The target is a DUF2642 domain-containing protein from Paenibacillus, possibly just one domain of it. The site is mostly a face of β-strands, edged by a helix and short loops, and the binder is an antibody Fv.

Target sequence: MWFFGIGHLRREVKHLAKSVRHLTERLDEIERNLASGLFPNPALQEVLQEKIGQTVTISTASATVEGILLTAGTDALEIRESTGDLVLIPYSRITVLQ

Starting design: VH: EVQLVQSGAEVKKPGESLKISCKGSGYNFTKSFIGWVRQMPGKGLEWMGMILPENSKAYYSEKFKVQVTISADKSISTAYLQWSSLKASDTAMYYCAREPLTRPLFLDYWGQGTLVTVSS VL: DIVMTQTPLSLSVTPGQPASISCRSSQSLLRRRGNQSLHWYLQKPGQSPQLLIYEASNRASGVPDRFSGSGSGTDFTLKISRVEAEDVGVYYCMQSVQLPYTFGQGTKVEIK

The predicted pose of the binder on its target:
Amino acid sequence: MWFFGIGHLRREVKHLAKSVRHLTERLDEIERNLASGLFPNPALQEVLQEKIGQTVTISTASATVEGILLTAGTDALEIRESTGDLVLIPYSRITVLQ
Amino acid sequence: EVQLVQSGAEVKKPGESLKISCKGSGYNFTKSFIGWVRQMPGKGLEWMGMILPENSKAYYSEKFKVQVTISADKSISTAYLQWSSLKASDTAMYYCAREPLTRPLFLDYWGQGTLVTVSS
Amino acid sequence: DIVMTQTPLSLSVTPGQPASISCRSSQSLLRRRGNQSLHWYLQKPGQSPQLLIYEASNRASGVPDRFSGSGSGTDFTLKISRVEAEDVGVYYCMQSVQLPYTFGQGTKVEIK
């Protein structure tokens, strides 16, 4: 008569163990993303993705750089100027993106 | 599957013009560079230049800058290498190769080559 | 222009034996992000070049693990742990740190 609860409890523990495993895996993924800098401004990321391969003009406090946007990394972007030079611009230095 | 298919072999005389083609498929053609590489008979590889089809911006090795024109027609996913006046010294195999915009910057897929023979 | 120098220019190898190819550059191939912009290609007889190794040490898709790359800065090495008949061809290093991209002279690998 008292064994009906044991079977149900075992299934609940199994479901909880699965849930804990899924949450642990998700947490590990979030931690890896934070360490890699994959939590960028979503609006900026959307703009950068649309502009890859396009000519952009990037303003900083000291200079204006124009060229083809090659990549948008975790903390910087790369531009190929008309001369062929690669220019790395940290996001922290960007004042205007056109 | 990424593929680069080049136009067929050419036999030409000095002074003639020529335009060879490289058609890309299996990827977003406009969002990768197409580079051109020369291999003279029995010799090594020489990078000639590249083009981004999205905006037709071309970069040239200084050695080739006045000798050839690199162009693209993105509507048909095709890049071109062009001479206005061939010389016997232009006899070579010409490869096109893709350089993705993503890192690292290297030539990952190559066409089959176009043999150009220039002789009187 | 960055000069790329390969040694040896020709290599004759008994099947099953190792081979080693050196590539030296006139300037550092290190990019600001820490990547070594040095790549290895194989051109088999009658074929187009194919990518073997990118960024000094990464094997391209489908490349057997008997191929390995190492090095940094100006000195790079491609190793084949056990040469097979299908490995015959000309090996080129290429730098992509600046335009124009430049290749080494090539190393012809043959079977004895």

Numbering runs sequentially along each chain, without an antibody scheme. All structures and changes in binding here come from prediction, not measurement.

The target offers a hydrophobic patch at I52, I68 and L70, with the charged E78 and R80 nearby. At the start, the heavy chain covers the patch, and both chains reach the charges. Each step modifies the working design, meaning the best one so far.

## Step 1: Heavy-chain 103

Heavy-chain R103Y replaces a CDR-H3 arginine that rests on target T71 and forms a salt bridge with target E78. In this variant, predicted recognition of the target is poorer than in the working design. The model cannot place it reliably, but a bulky, rigid ring may fit this part of the loop badly.

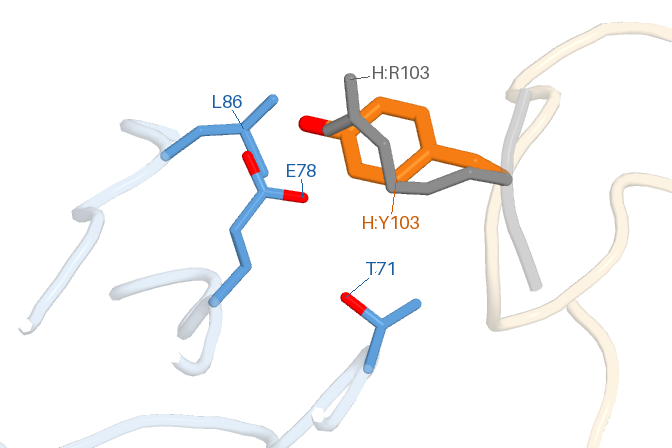
Heavy-chain R103Y laid onto the earlier pose, with the old side chain gray, the new one orange, and target T71, E78 and L86 blue. In every panel, a dashed line is a polar contact in that particular model; the text follows the consensus of the predictions, so the two can differ.

## Step 2: Heavy-chain 102, light-chain 99

Heavy-chain T102R + light-chain L99V changes a threonine with no consistent target contact and a leucine lying against target R80 and G84. The pair likely disfavors complex formation. No dependable pose emerges; valine may be too short, or the added arginine may be at fault.

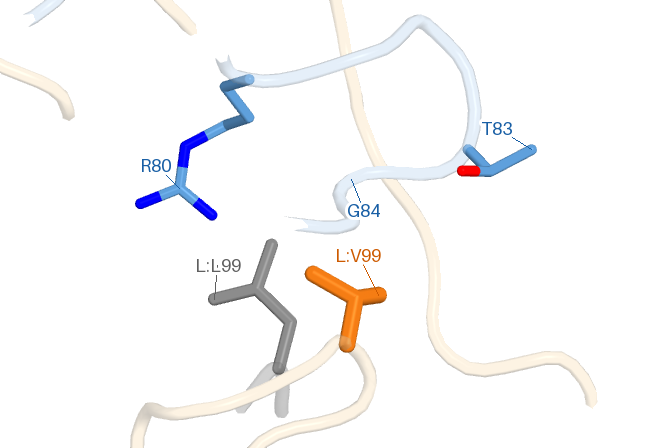
Light-chain L99V beside target R80, T83 and G84.

## Step 3: Heavy-chain 31

Heavy-chain K31V removes a CDR-H1 lysine that hydrogen-bonds to the backbone of target I52. Following this substitution, the complex is predicted to be less stable. The new contacts are uncertain, but valine has no side-chain donor to offer a backbone carbonyl, a plausible cause.

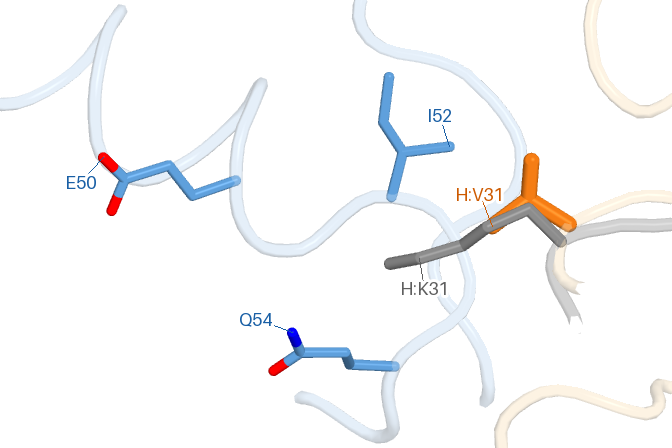
Heavy-chain K31V near target E50, I52 and Q54.

## Step 4: Heavy-chain 59

In CDR-H2, heavy-chain Y59 lies across target I68, R80, S82 and G84 and hydrogen-bonds to the backbone of target E81. For Y59V, the computed call is worse. Its placement is unresolved, though valine presumably gives up both the ring's broad surface and the hydroxyl's bond.

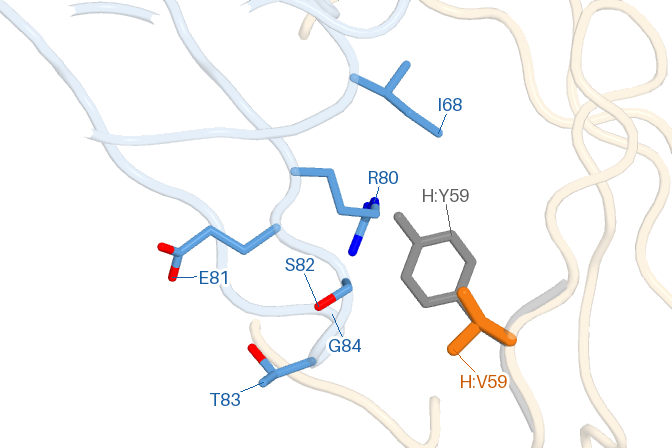
Heavy-chain Y59V laid onto the earlier pose, with target I68 and R80 through G84.

## Step 5: Heavy-chain 59, light-chain 101

Heavy-chain Y59N + light-chain Y101D replaces that same tyrosine and a CDR-L3 tyrosine that hydrogen-bonds to target R80. Modelled recognition is poorer, and there is no trustworthy pose. Aspartate might seem a natural partner for arginine, but both new side chains may lack the reach.

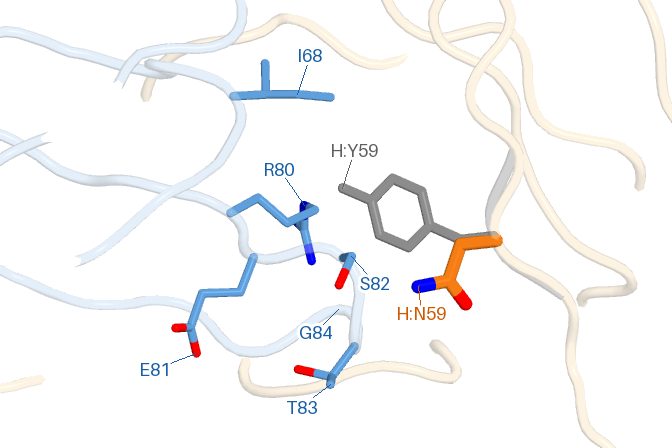
Heavy-chain Y59N superposed on the earlier pose, with target I68 and R80 through G84.

## Step 6: Heavy-chain 31, light-chain 101

Heavy-chain K31H + light-chain Y101D alters the hydrogen-bond partners of target I52 and R80, respectively. This combination likely disfavors complex formation. Both replacements can hydrogen-bond but are shorter; without a settled structure, neither can be singled out.

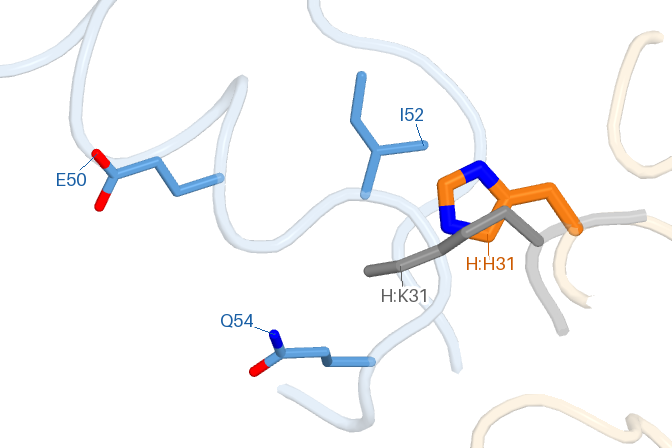
Heavy-chain K31H near target E50, I52 and Q54.

## Step 7: Heavy-chain 55, light-chain 33

Heavy-chain N55Y + light-chain R33T exchanges an asparagine hydrogen-bonded to target T55 and an arginine that grazes target G73, A76 and L88. The resulting complex is expected to be less stable. Its geometry is unclear, although tyrosine may be too large to reproduce the asparagine's bond.

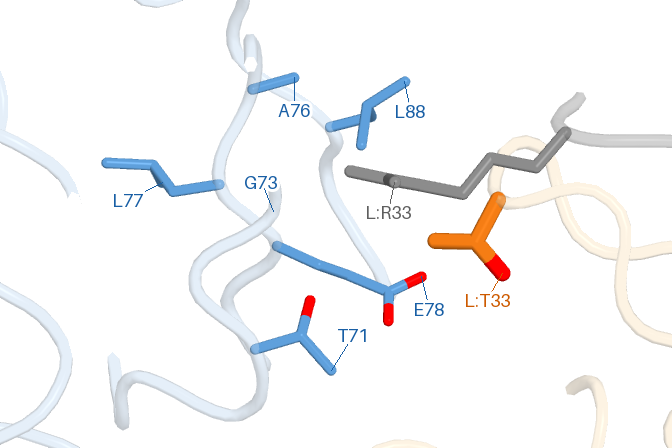
Light-chain R33T with target G73, A76, E78 and L88.

## Step 8: Heavy-chain 54 and 59

Heavy-chain E54D + Y59T shortens a glutamate that just reaches target G53 and removes the ring spanning target I68 and R80. The predicted call is worse. The Fv finds no clear position. Since threonine resembles valine in shape, step 4 makes the lost tyrosine the likelier cause.

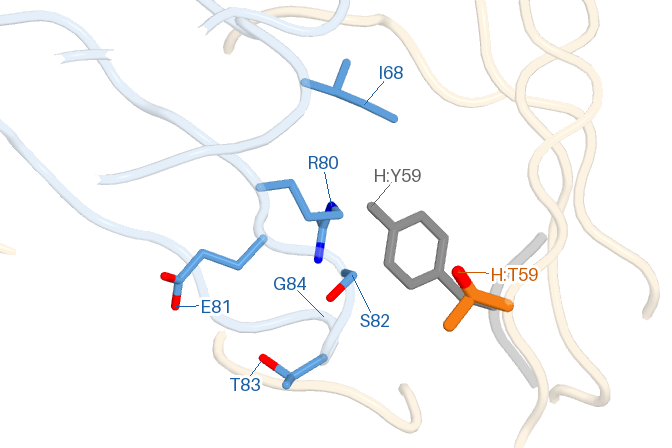
Heavy-chain Y59T laid onto the earlier pose, with target I68 and R80 through G84.

## Step 9: Heavy-chain 50

Heavy-chain M50Y replaces a methionine that sits against target R80. In this variant, recognition is predicted to be poorer. The contacts cannot be read reliably, but a flexible methionine may accommodate the arginine in a way a stiff ring cannot.

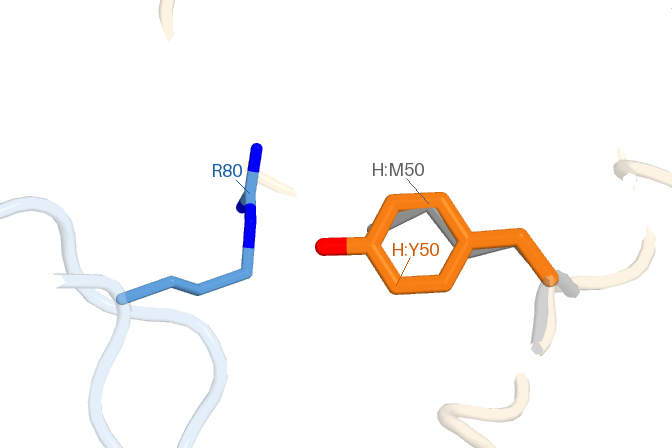
Heavy-chain M50Y laid onto the earlier pose beside target R80.

## Step 10: Heavy-chain 50, light-chain 101

Heavy-chain M50D + light-chain Y101L changes two partners of target R80, one by packing and one by hydrogen bond. Together they likely disfavor complex formation. With no firm pose, one can only suspect that a nearby negative charge does not repay the lost surface and hydroxyl.

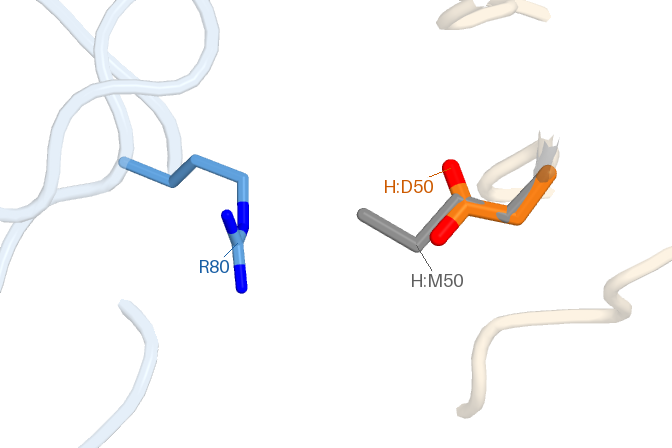
Heavy-chain M50D superposed on the earlier pose beside target R80.

## Step 11: Heavy-chain 31 and 52

Heavy-chain K31S + L52V trims the lysine bonded to target I52 and a leucine covering target G53 and I68. Following these substitutions, the modelled complex is less stable, so the starting sequence remains the working design. Placement is again uncertain; both side chains may fall short of their partners.

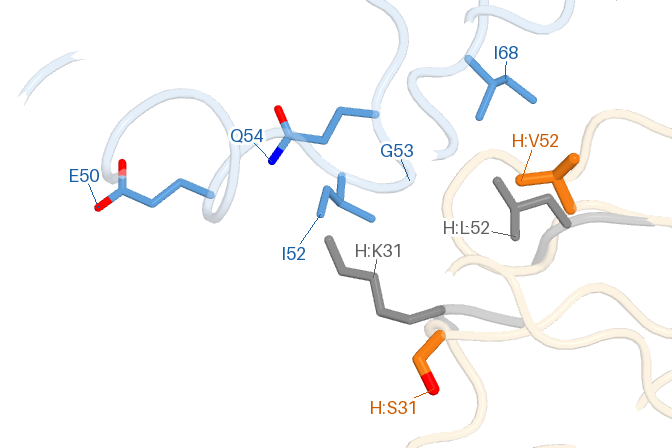
Heavy-chain K31S + L52V laid onto the earlier pose, with target I52, G53 and I68.

## Step 12: Light-chain 31 and 33

Light-chain R31Y + R33K replaces two CDR-L1 arginines, the first salt-bridged to target E78, the second skimming target G73, A76 and L88. The computed call is better, and this becomes the working design.

Light-chain Y31 both hydrogen-bonds to target E78 and lies against it, while light-chain K33 makes no lasting contact. Elsewhere, heavy-chain N55 loses its bond to target T55. Tyrosine may help by adding surface while keeping a polar link, though the two substitutions are not tested separately.

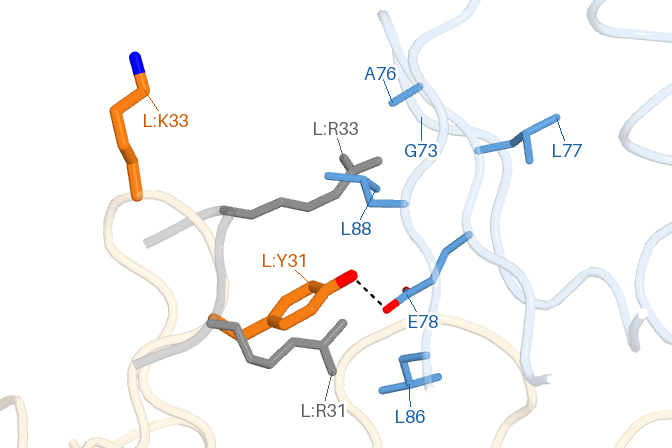
Light-chain R31Y + R33K with target A76, E78, L86 and L88.

## Step 13: Heavy-chain 52

Heavy-chain L52M changes only the leucine over target G53 and I68. Predicted recognition improves over the working design, and the substitution is kept. Methionine touches the same residues, but heavy-chain E54 now settles against target G53, and heavy-chain N55 regains its bond to target T55. A longer, unbranched side chain may let CDR-H2 seat more closely.

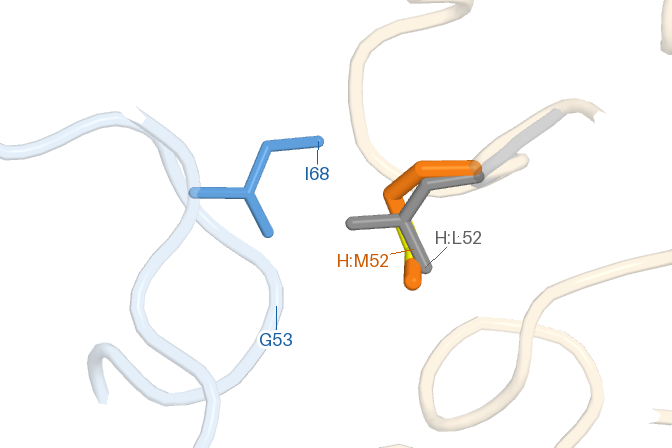
Heavy-chain L52M at target G53 and I68, with the old binder laid onto the new pose.

## Step 14: Heavy-chain 57 and 59

Heavy-chain K57N + Y59D replaces two residues that contact target I68 and S82. The tyrosine also covers target R80 and G84, and by now bonds to the backbone of target R80 and E81. The pair likely disfavors complex formation strongly and is dropped. No reliable pose remains; short polar groups probably cover the hydrophobic target I68 poorly.

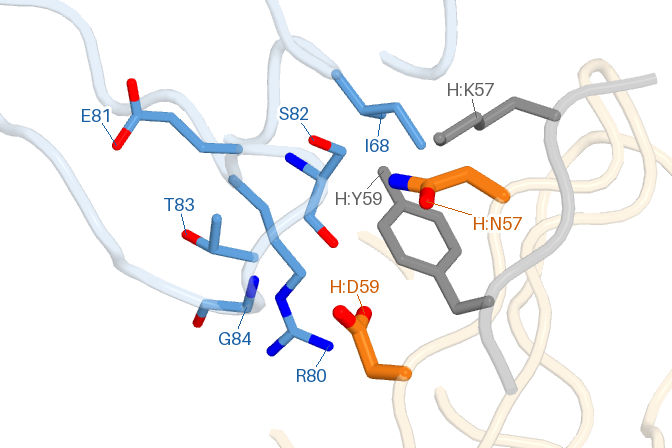
Heavy-chain K57N + Y59D with target I68 and R80 through G84.

## Step 15: Heavy-chain 102 and 103

Heavy-chain T102G + R103G removes two CDR-H3 side chains: a threonine that now brushes target L70 and T71, and the arginine paired with target E78. Following this change, the complex is predicted to be more stable, and both glycines are carried forward.

Heavy-chain G102 forms a backbone-to-backbone hydrogen bond with target L70, while heavy-chain G103 only grazes target T71. Light-chain R32 takes up a salt bridge with target E78, and heavy-chain K57 bonds to the backbone of target S82, although a salt bridge between heavy-chain E99 and target R80 is lost. The smaller, more flexible loop can probably bring its main chain closer to the target strand.

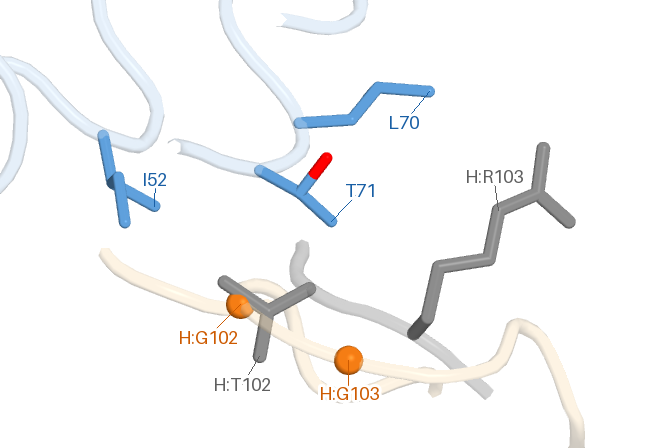
Heavy-chain T102G + R103G at target I52, L70 and T71, with the old binder laid onto the new pose.

## Step 16: Heavy-chain 101 and 103

Heavy-chain L101T + G103T replaces a leucine nestled against target I52 and L70 and the glycine beside target T71. The computed call is far worse, and neither is kept.

Heavy-chain T101 contacts target G53 instead, and heavy-chain T103 still only skims target T71. Heavy-chain K31 and Y59 lose their bonds to the backbone of target I52 and R80, respectively, and heavy-chain K57 leaves target I68. Less hydrophobic cover, a stiffer loop, or both may shift the heavy chain.

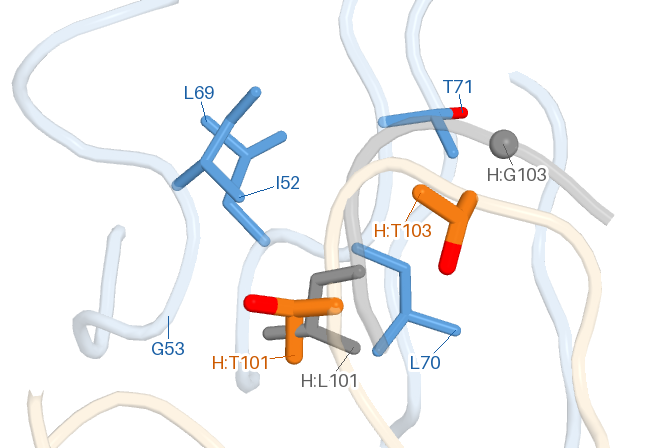
Heavy-chain L101T + G103T with target I52, G53, L70 and T71.

## Step 17: Heavy-chain 33 and 102

Heavy-chain F33I + G102N changes the ring over target I68 and L70 and the glycine bonded to target L70. Modelled recognition is poorer than in the working design. The Fv adopts a different pose, with heavy-chain I33 brushing target R80 and heavy-chain N102 hydrogen-bonding to target D85. One or both original residues probably help hold the register on the strands.

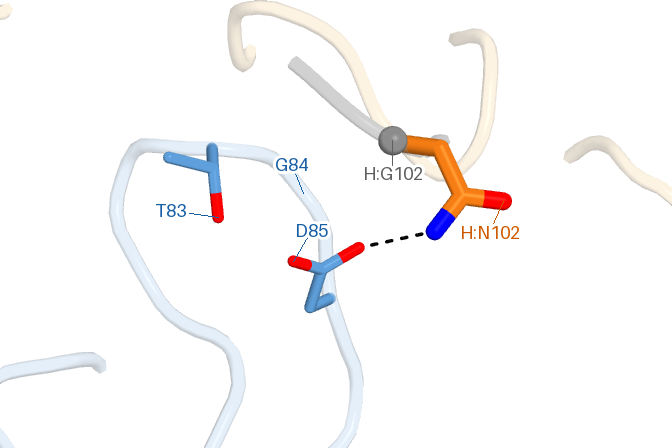
Heavy-chain G102N near target T83, G84 and D85, with the old binder laid onto the new pose.

## Step 18: Heavy-chain 59 and 101

Heavy-chain Y59F + L101K takes the hydroxyl from the tyrosine bonded to target R80 and E81, and puts a charge where leucine meets target I52 and L70. This likely disfavors complex formation. The pose changes, bringing heavy-chain F59 to target L70 and T71 and heavy-chain K101 to target L86. Burying a lysine could be costly, but the missing hydroxyl may matter too.

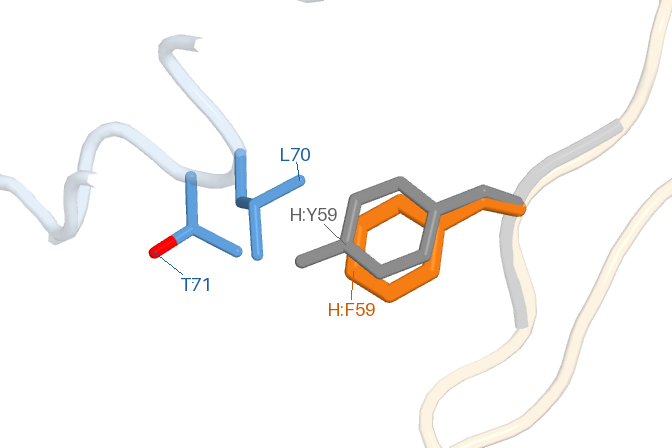
Heavy-chain Y59F near target L70 and T71, with the old binder laid onto the new pose.

## What the target wants

The best design carries light-chain R31Y + R33K and heavy-chain L52M + T102G + R103G. It is predicted to be far better than the start, with moderate confidence in the modelled interface.

Final design: VH: EVQLVQSGAEVKKPGESLKISCKGSGYNFTKSFIGWVRQMPGKGLEWMGMIMPENSKAYYSEKFKVQVTISADKSISTAYLQWSSLKASDTAMYYCAREPLGGPLFLDYWGQGTLVTVSS VL: DIVMTQTPLSLSVTPGQPASISCRSSQSLLYRKGNQSLHWYLQKPGQSPQLLIYEASNRASGVPDRFSGSGSGTDFTLKISRVEAEDVGVYYCMQSVQLPYTFGQGTKVEIK

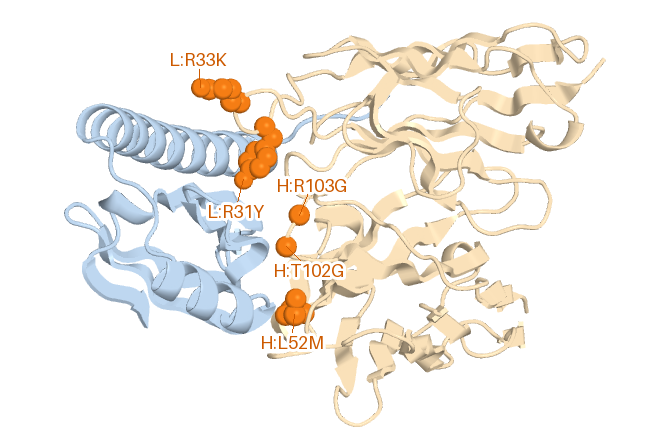
The final complex, with the target pale blue, the binder pale orange, and side chains that differ from the start as orange spheres.

The predictions favor hydrophobic cover over target I52, I68 and L70, supplied by heavy-chain F33, M52 and L101. They also favor hydrogen bonds to the target's backbone, from a long donor at heavy-chain 31, a tyrosine at heavy-chain 59, and the main chain of a glycine pair at heavy-chain 102 and 103. Heavy-chain N55 and K57 add polar contacts alongside.

Around target R80, the preferred setting is flexible heavy-chain M50 with heavy-chain Y59 and light-chain L99 and Y101. Target E78 can be served by light-chain Y31 and R32, without a CDR-H3 arginine.

The predictions argue against tyrosine at heavy-chain 50 or 103 and valine at heavy-chain 31 or 59, each tested alone. Paired substitutions also caution against polar residues at heavy-chain 101 and short acidic residues around target R80. On this face, shape and backbone hydrogen bonding appear to count for more than simply matching charges.